Designing a Minibinder for a Streptomyces DUF2087 Protein

The target is a DUF2087 domain-containing protein from Streptomyces, possibly shown as a single domain: MLWRFSEGEGEMTEKPLTHKQALAAVIQALGGTWDTERAVLALRVAGYRPADDEAAGKEARRNLRELAQDGVIVRPDPDQAVYRPA

The starting binder is: QFSLEDFTDEVIDELAEEVGADDAAREFLRDILKAARAKGQFNKDYIRNGLHFASLVARVTGGDSPNANAFKKIFDILYEKLQ

Backbone model:
């Protein structure tokens, strides 16, 4: 079976993106500052379907914190939950 | 010639409404484009990154993605304005 799918399967050496990796990539692509609300919207655009707004906020805060711990983004003011690309 | 004044908040709101994305995508698009316009970041690098973002959305959402189509449509308009 010949696939030739148009989704760039020629790049199959790249891993499928998790929602956290998608968040990292969108922050780096679009720049600017990112808070929980903006991250929630980006995750929903990437297909994340939270059960409610509380779950959405918790997941967004967790992903932002983990990306900052990984050095992918930075939290320039430790007193504010606002991030930007590293 | 491209002008930041051509893409007012009203134009951005209209484009976001017209492209048929879901509510989250429309809010995100308005938020990101308005922020970029306010910072004077409507340039070729921003547009290139926006088209890359549309491709990212398509990869995550499985190809036939109204959200990816919405983002691509808007960034294509911006790209043509920068020609």
């Amino acid at each position: 079976m010949l696939w030739r799918f148009s989704e760039g399967e020629g790049e199959m050496t790249e891993k499928p993106l998790t929602h956290k990796q998608a968040l990292a990539a969108v922050i780096q692509a679009l720049g600017g500052t990112w808070d929980t609300e903006r991250a929630v919207l980006a995750l929903r655009v990437a297909g994340y379907r939270p059960a409610d707004d509380e779950a959405a906020g918790k997941e967004a805060r967790r992903n932002l914190r983990e990306l900052a711990q990984d050095g992918v983004i930075v939290r320039p003011d430790p007193d504010q939950a606002v991030y930007r690309p590293a | 010639q491209f002008s930041l004044e051509d893409f007012t908040d009203e134009v951005i709101d209209e484009l976001a409404e017209e492209v048929g994305a879901d509510d989250a995508a429309r809010e995100f698009l308005r938020d990101i484009l308005k922020a970029a316009r306010a910072k004077g970041q409507f340039n070729k690098d921003y547009i290139r990154n926006g088209l890359h973002f549309a491709s990212l959305v398509a990869r995550v959402t499985g190809g036939d993605s109204p959200n990816a189509n919405a983002f691509k449509k808007i960034f294509d308009i911006l790209y043509e304005k920068l020609q």

All structures and binding effects here come from modelling, and none is an experimental finding.

Mutant 1. Seemingly, I32N has lower predicted affinity for the target than the starting design. I32, in binder helix 2, rests against target L30, whereas the asparagine variant cannot be placed reliably. A polar amide is probably a poor partner for leucine. The starting design remains the template, the best design so far, on which each new mutant is built.

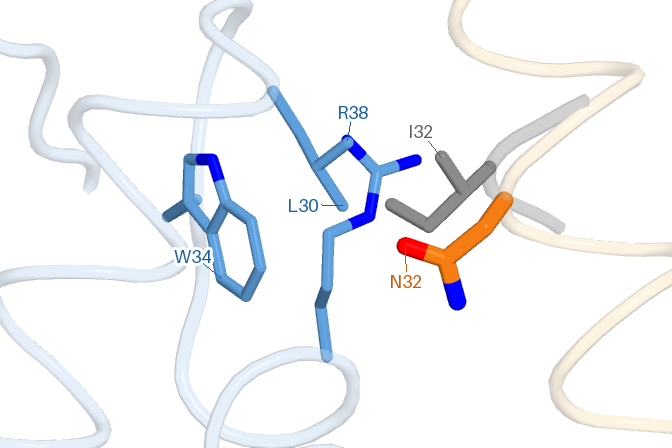
I32N overlaid on the template's pose near target L30, W34 and R38, with the old side chain gray, the new one orange and target residues blue. These views use one predicted model apiece and draw its polar contacts as dashes; a bond that most other predictions lack is treated as absent in the text.

Mutant 2. The variant combining A35D, F71L and K81L is predicted to be strongly affinity-enhancing. In helix 2, A35 only grazes target R38, while D35 forms a salt bridge with it. In helix 4, L71 has less contact with target V45 than F71 did, and position 81 stays off the interface. Elsewhere, binder N67 gains a hydrogen bond to the backbone of target V45, and packing rearranges around binder F28, V57 and V60. The new charge pair is a plausible cause, but this mutant cannot separate the edits. All three enter the template.

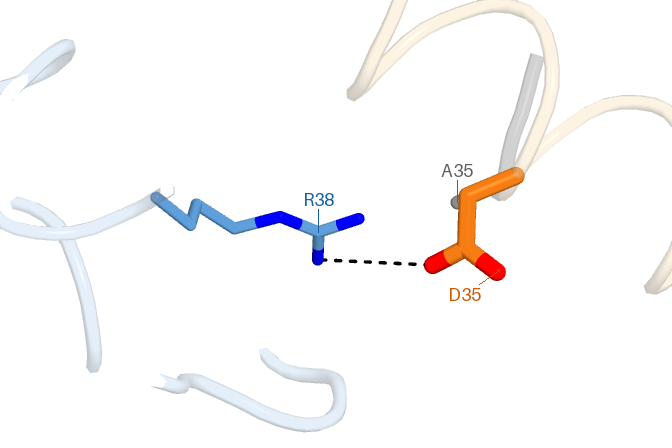
A35D beside target R38.

Mutant 3. Once Q41R is made, the binder is expected to grip the target more tightly than the template does. Q41, in a binder loop, has no lasting target contact, but R41 hydrogen-bonds to the backbone of target L30. Arginine's greater reach probably lets it donate to a carbonyl at the end of that target helix. R41 is carried forward.

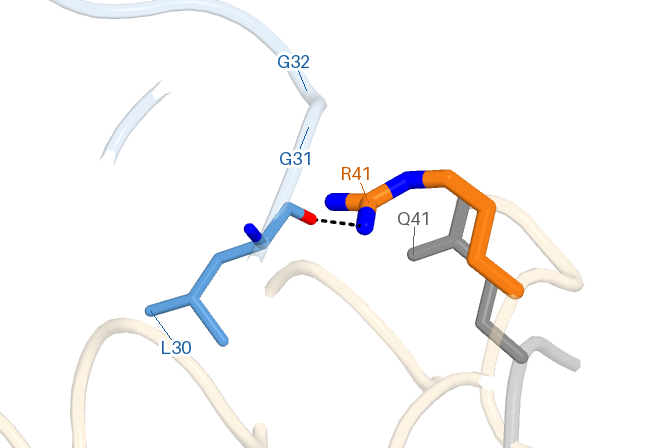
Q41R with target L30, G31 and G32.

Mutant 4. When I32N is tried on the updated template, predicted affinity is much lower. Again, isoleucine's packing against target L30 gives way to an uncertain binding mode. The added polar contacts evidently do not make up for losing this hydrophobic one, so I32 stays.

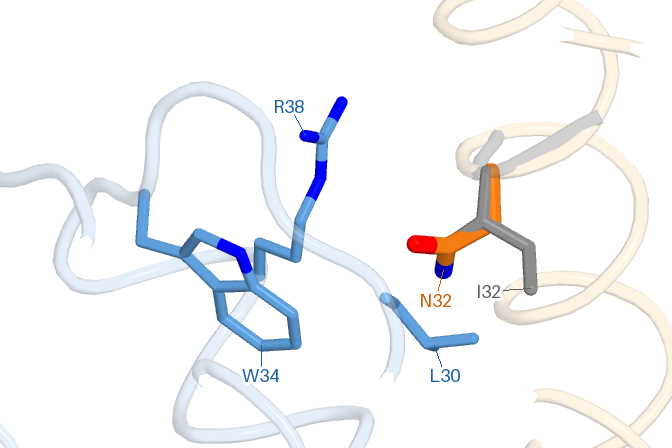
I32N overlaid on the template's pose near target L30, W34 and R38.

Mutant 5. Variant D31I is modelled as affinity-lowering. D31, in helix 2, forms a salt bridge with target R38, while isoleucine merely brushes target R38 and L41. Such slight nonpolar contact apparently cannot replace a charge pair. The template keeps D31.

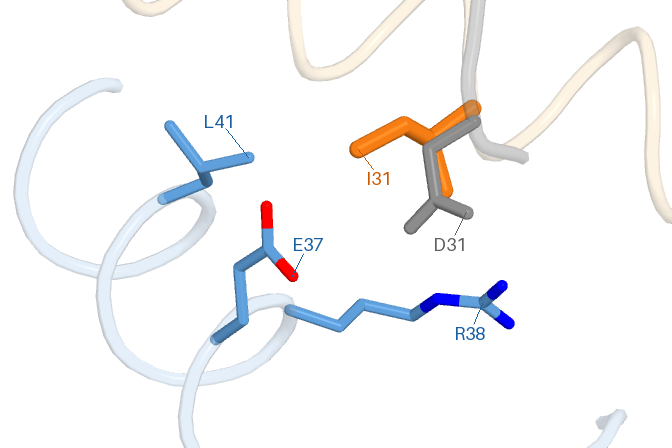
D31I with target E37, R38 and L41.

Mutant 6. With E27Q, the binder is expected to hold the target about as tightly as the template does. Glutamate and glutamine at this helix 2 position both lie against target L41. In this pose the contact seems to depend on side-chain shape, which they share, more than on charge. E27 is retained.

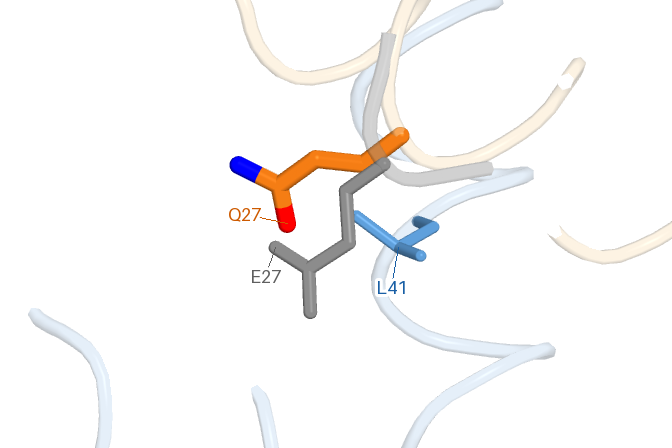
E27Q beside target L41.

Mutant 7. The computed affinity of A25Y is far below the template's. Binder A25, in helix 2, sits just within reach of target V45, and with tyrosine there is no dependable model of the complex. The ring may crowd the interface or the binder's own helices. Light contact need not mean spare room, and alanine stays.

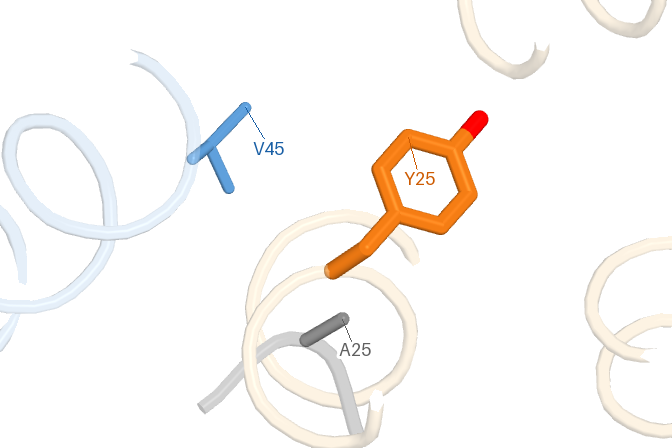
A25Y beside target V45.

Mutant 8. The combination D6E, D31I and V60D is predicted to be strongly affinity-lowering. Loop residue D6 has no regular target contact, D31 pairs with target R38, and V60, in helix 3, nestles against target L17 and Y48. The variant has no reliable pose. D31I is already unfavorable alone, and a charge at a hydrophobic contact may add to the cost. None of the edits is kept.

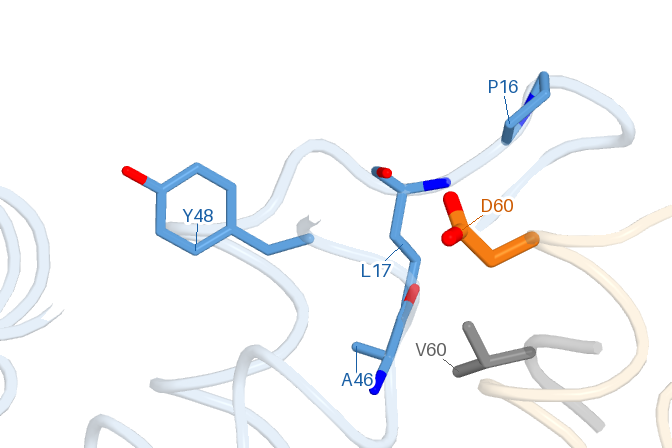
V60D with target P16, L17, A46 and Y48.

Mutant 9. Once D35F, F53H and L56V are made, the binder is expected to grip much more loosely. In the template, D35 pairs with target R38, while in helix 3, F53 covers target V26 and V45 and L56 meets target L17, A22 and A25. The variant's placement is uncertain. Lost charge, a more polar ring and a shorter side chain could each contribute, and all are discarded.

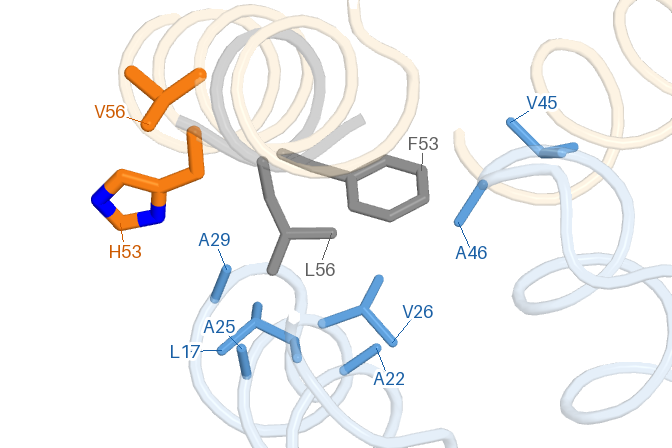
F53H and L56V overlaid on the template's pose near target L17, A22, A25, V26, A29, V45 and A46.

Mutant 10. L71P appears to have much lower predicted affinity than the template. Proline actually packs against target V45, which leucine only skims, but binder F53 loses its contact with that valine and binder N67 loses its backbone hydrogen bond. Proline lacks the amide hydrogen a helix needs, so it probably distorts helix 4. L71 remains.

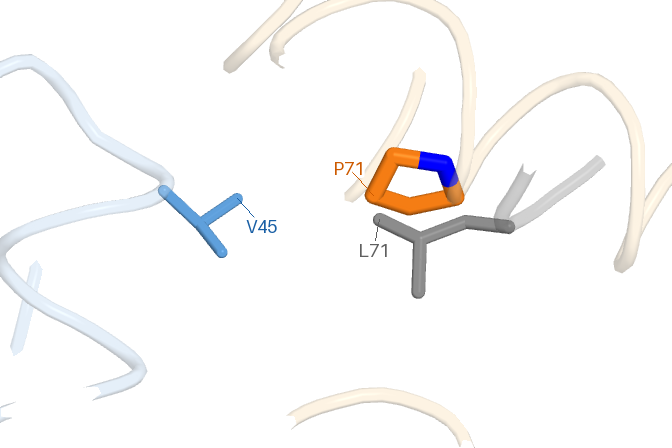
L71P beside target V45.

Mutant 11. Variant G50D is computed to be strongly affinity-lowering. G50, in helix 3, lies at the edge of contact with target L30, and the aspartate variant finds no convincing pose. Glycine likely allows a close approach that a charged side chain beside leucine would obstruct. It stays in the template.

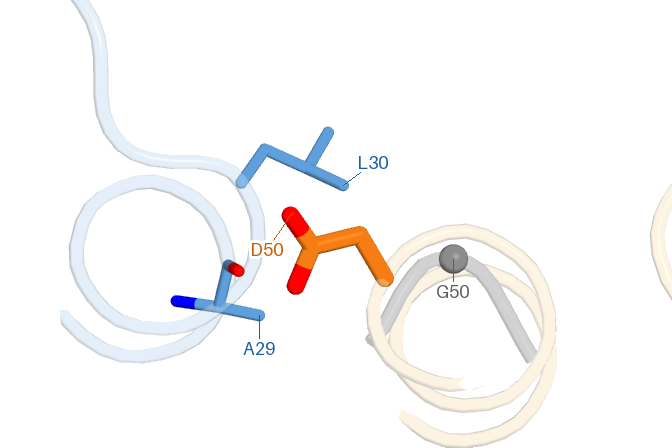
G50D overlaid on the template's pose near target A29 and L30.

Mutant 12. After D35I, the modelled grip on the target is far looser. Aspartate both packs against target R38 and forms a salt bridge with it, whereas isoleucine hardly reaches it. Binder L56 also loses target L17. This single edit supports the idea that the negative charge at position 35 matters, and D35 is kept.

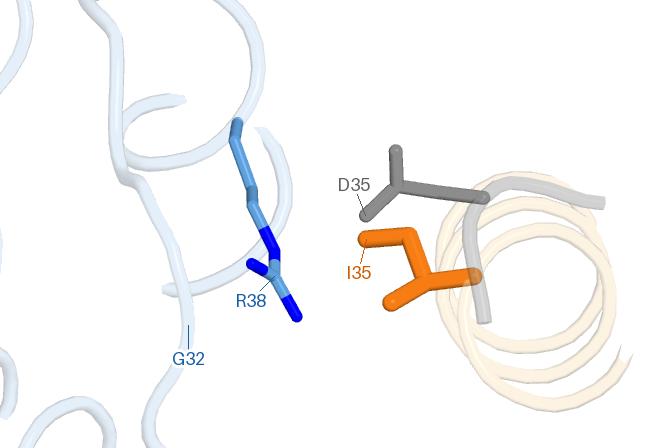
D35I with target G32 and R38.

Mutant 13. Seemingly, N67A has higher predicted affinity than the template. At this helix 4 position, alanine keeps the packing against target V45 but gives up the hydrogen bond to its backbone, and the pose shifts. Binder S65 now bonds to that backbone, E27 gains a salt bridge with target R44, and F53 moves off target V45 and onto target A25. Binder D22 loses its salt bridge with target R49, and F28 leaves target L30. The smaller side chain may permit a better overall fit despite these losses. A67 joins the template.

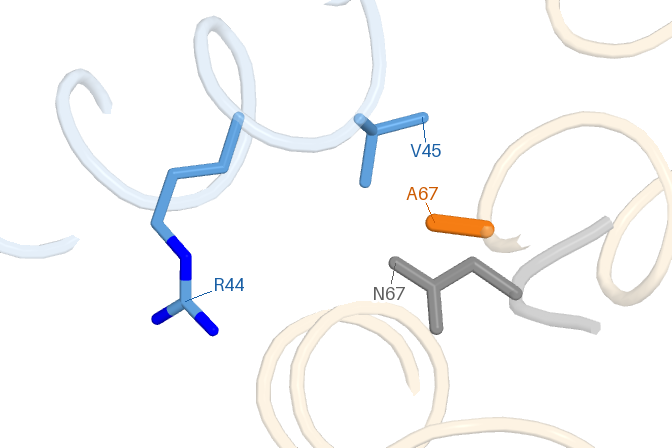
N67A with target R44 and V45.

Mutant 14. Variant F28K is predicted to be strongly affinity-lowering. From helix 2, F28 sits among target W34, L41, A42 and V45, and the lysine variant cannot be positioned with confidence. This nonpolar pocket likely needs the ring's broad surface and offers little to compensate for a buried charge. F28 stays.

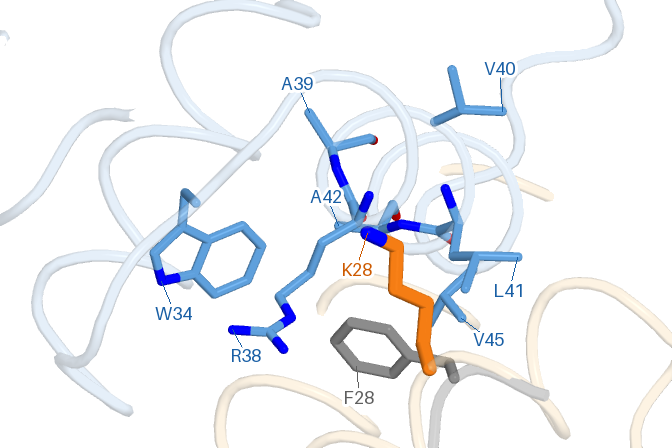
F28K overlaid on the template's pose near target W34, R38, A39, V40, L41, A42 and V45.

Mutant 15. Once D31I, R37K and V60D are made, the binder is expected to hold on much less tightly. I31 touches target R38 without a salt bridge, and position 37, in helix 2, remains off the interface. D60 keeps valine's contact with target L17, adds target P16 and hydrogen-bonds to the L17 backbone. Binder F28 regains target L30, but E27 loses its salt bridge with target R44 and D35 its packing on target R38. The lost charge pairs may outweigh the new contacts. The template is unchanged.

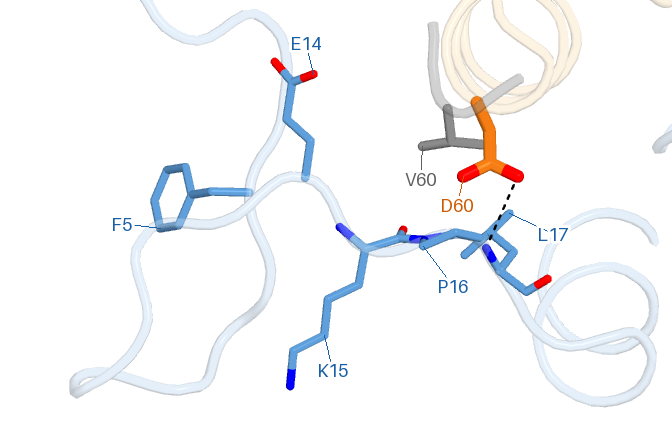
V60D with target F5, E14, K15, P16 and L17.

Mutant 16. With D31N, Y46K and L71V together, predicted affinity is much lower. The edits remove the charge by which D31 pairs with target R38, replace the helix 3 tyrosine lying on target L30, and shorten the side chain meeting target V45. No trustworthy pose emerges, so their shares of the loss are unknown. All are dropped.

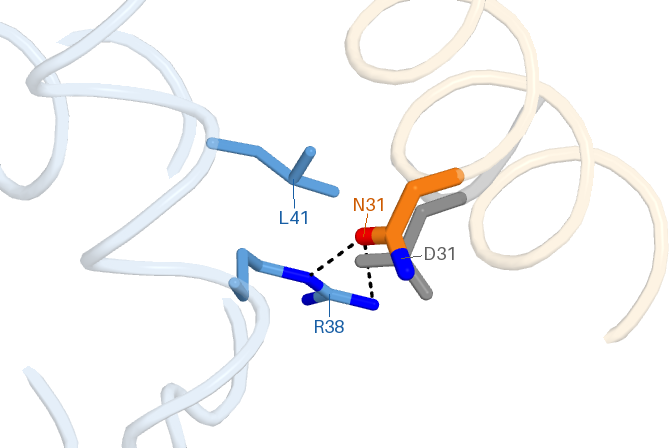
D31N with target R38 and L41.

Mutant 17. The variant carrying D23R, F53H and V57A is modelled as strongly affinity-lowering. D23, in helix 2, makes no stable target contact, while F53 rests on target A25 and V26, and V57, in helix 3, on target A46. The variant's binding mode is unresolved. Reduced hydrophobic packing along helix 3 is a reasonable explanation, though F53H again comes with other edits. None is adopted.

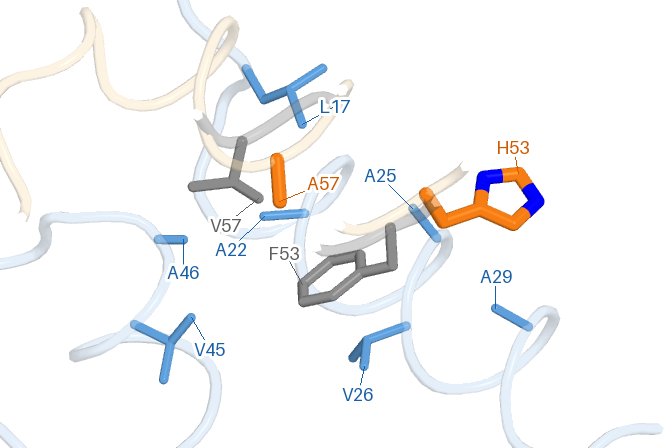
F53H and V57A overlaid on the template's pose near target L17, A22, A25, V26, A29, V45 and A46.

Mutant 18. Once D35Y is made, the expected grip is far weaker than the template's. The salt bridge with target R38 is no longer possible, and the complex is not confidently modelled. Aromatic rings can stack on arginine, but tyrosine, like isoleucine, seems no substitute for the carboxylate here. D35 remains.

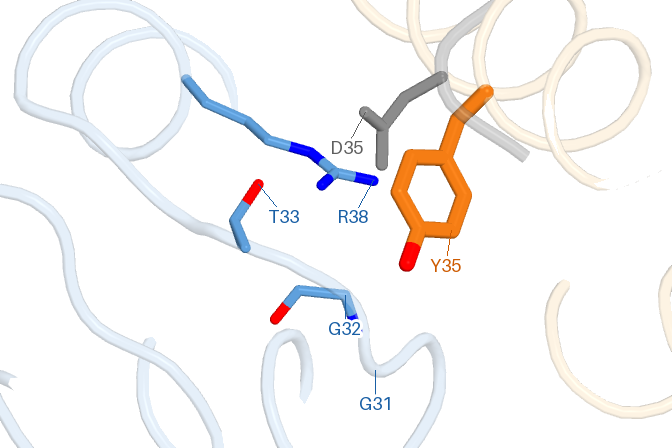
D35Y with target G31, G32, T33 and R38.

Mutant 19. The combination F28Q, F53W and L56I has much lower computed affinity than the template. F28 occupies the pocket beside target W34, F53 contacts target A25 and V26, and L56 meets target F5 and L17. The variant yields no reliable pose. A polar residue at position 28 would fit the F28K result, although the larger ring at 53 and altered branching at 56 may also matter. The edits are not kept.

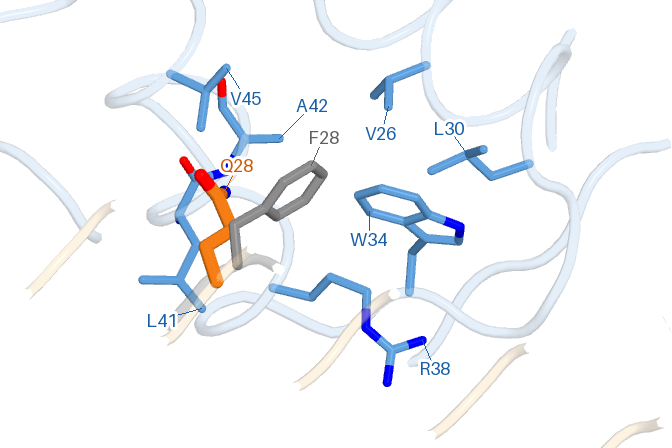
F28Q overlaid on the template's pose near target V26, L30, W34, R38, L41, A42 and V45.

The best design overall is mutant 13, which carries A35D, Q41R, N67A, F71L and K81L. Its interface is confidently modelled, and it is predicted to bind far better than the starting design.

Its sequence is: QFSLEDFTDEVIDELAEEVGADDAAREFLRDILKDARAKGRFNKDYIRNGLHFASLVARVTGGDSPAANALKKIFDILYELLQ

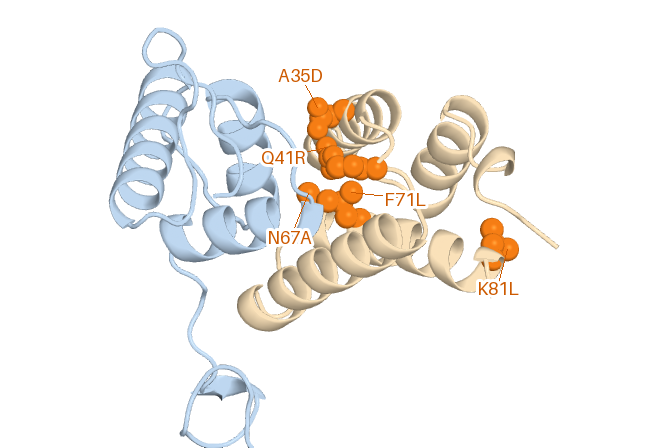
The final complex, with the target pale blue, the binder pale orange and side chains that differ from the start as orange spheres.

Against this target, the predictions favor hydrophobic packing flanked by acidic side chains. Binder helix 2 carries the clearest preferences: an aromatic F28 in the pocket formed by target W34, L41, A42 and V45, a nonpolar I32 on target L30, and aspartates at 31 and 35 for target R38. Binder E27 pairs with target R44 in the final pose, although its charge seemed dispensable in an earlier one. A long hydrogen-bond donor, arginine, is favored at binder position 41 to reach the target L30 backbone.

In helix 3, binder Y46, F53, L56, V57 and V60 cover target L30, A25, V26, F5, L17 and A46. Keeping their nonpolar surfaces looks prudent, but they are changed only in combinations, so their individual needs are less certain. The predictions also favor small residues at binder positions 25, 50 and 67. They disfavor polar or charged groups at 28 and 32, loss of the acids facing target R38, and proline at 71 in helix 4.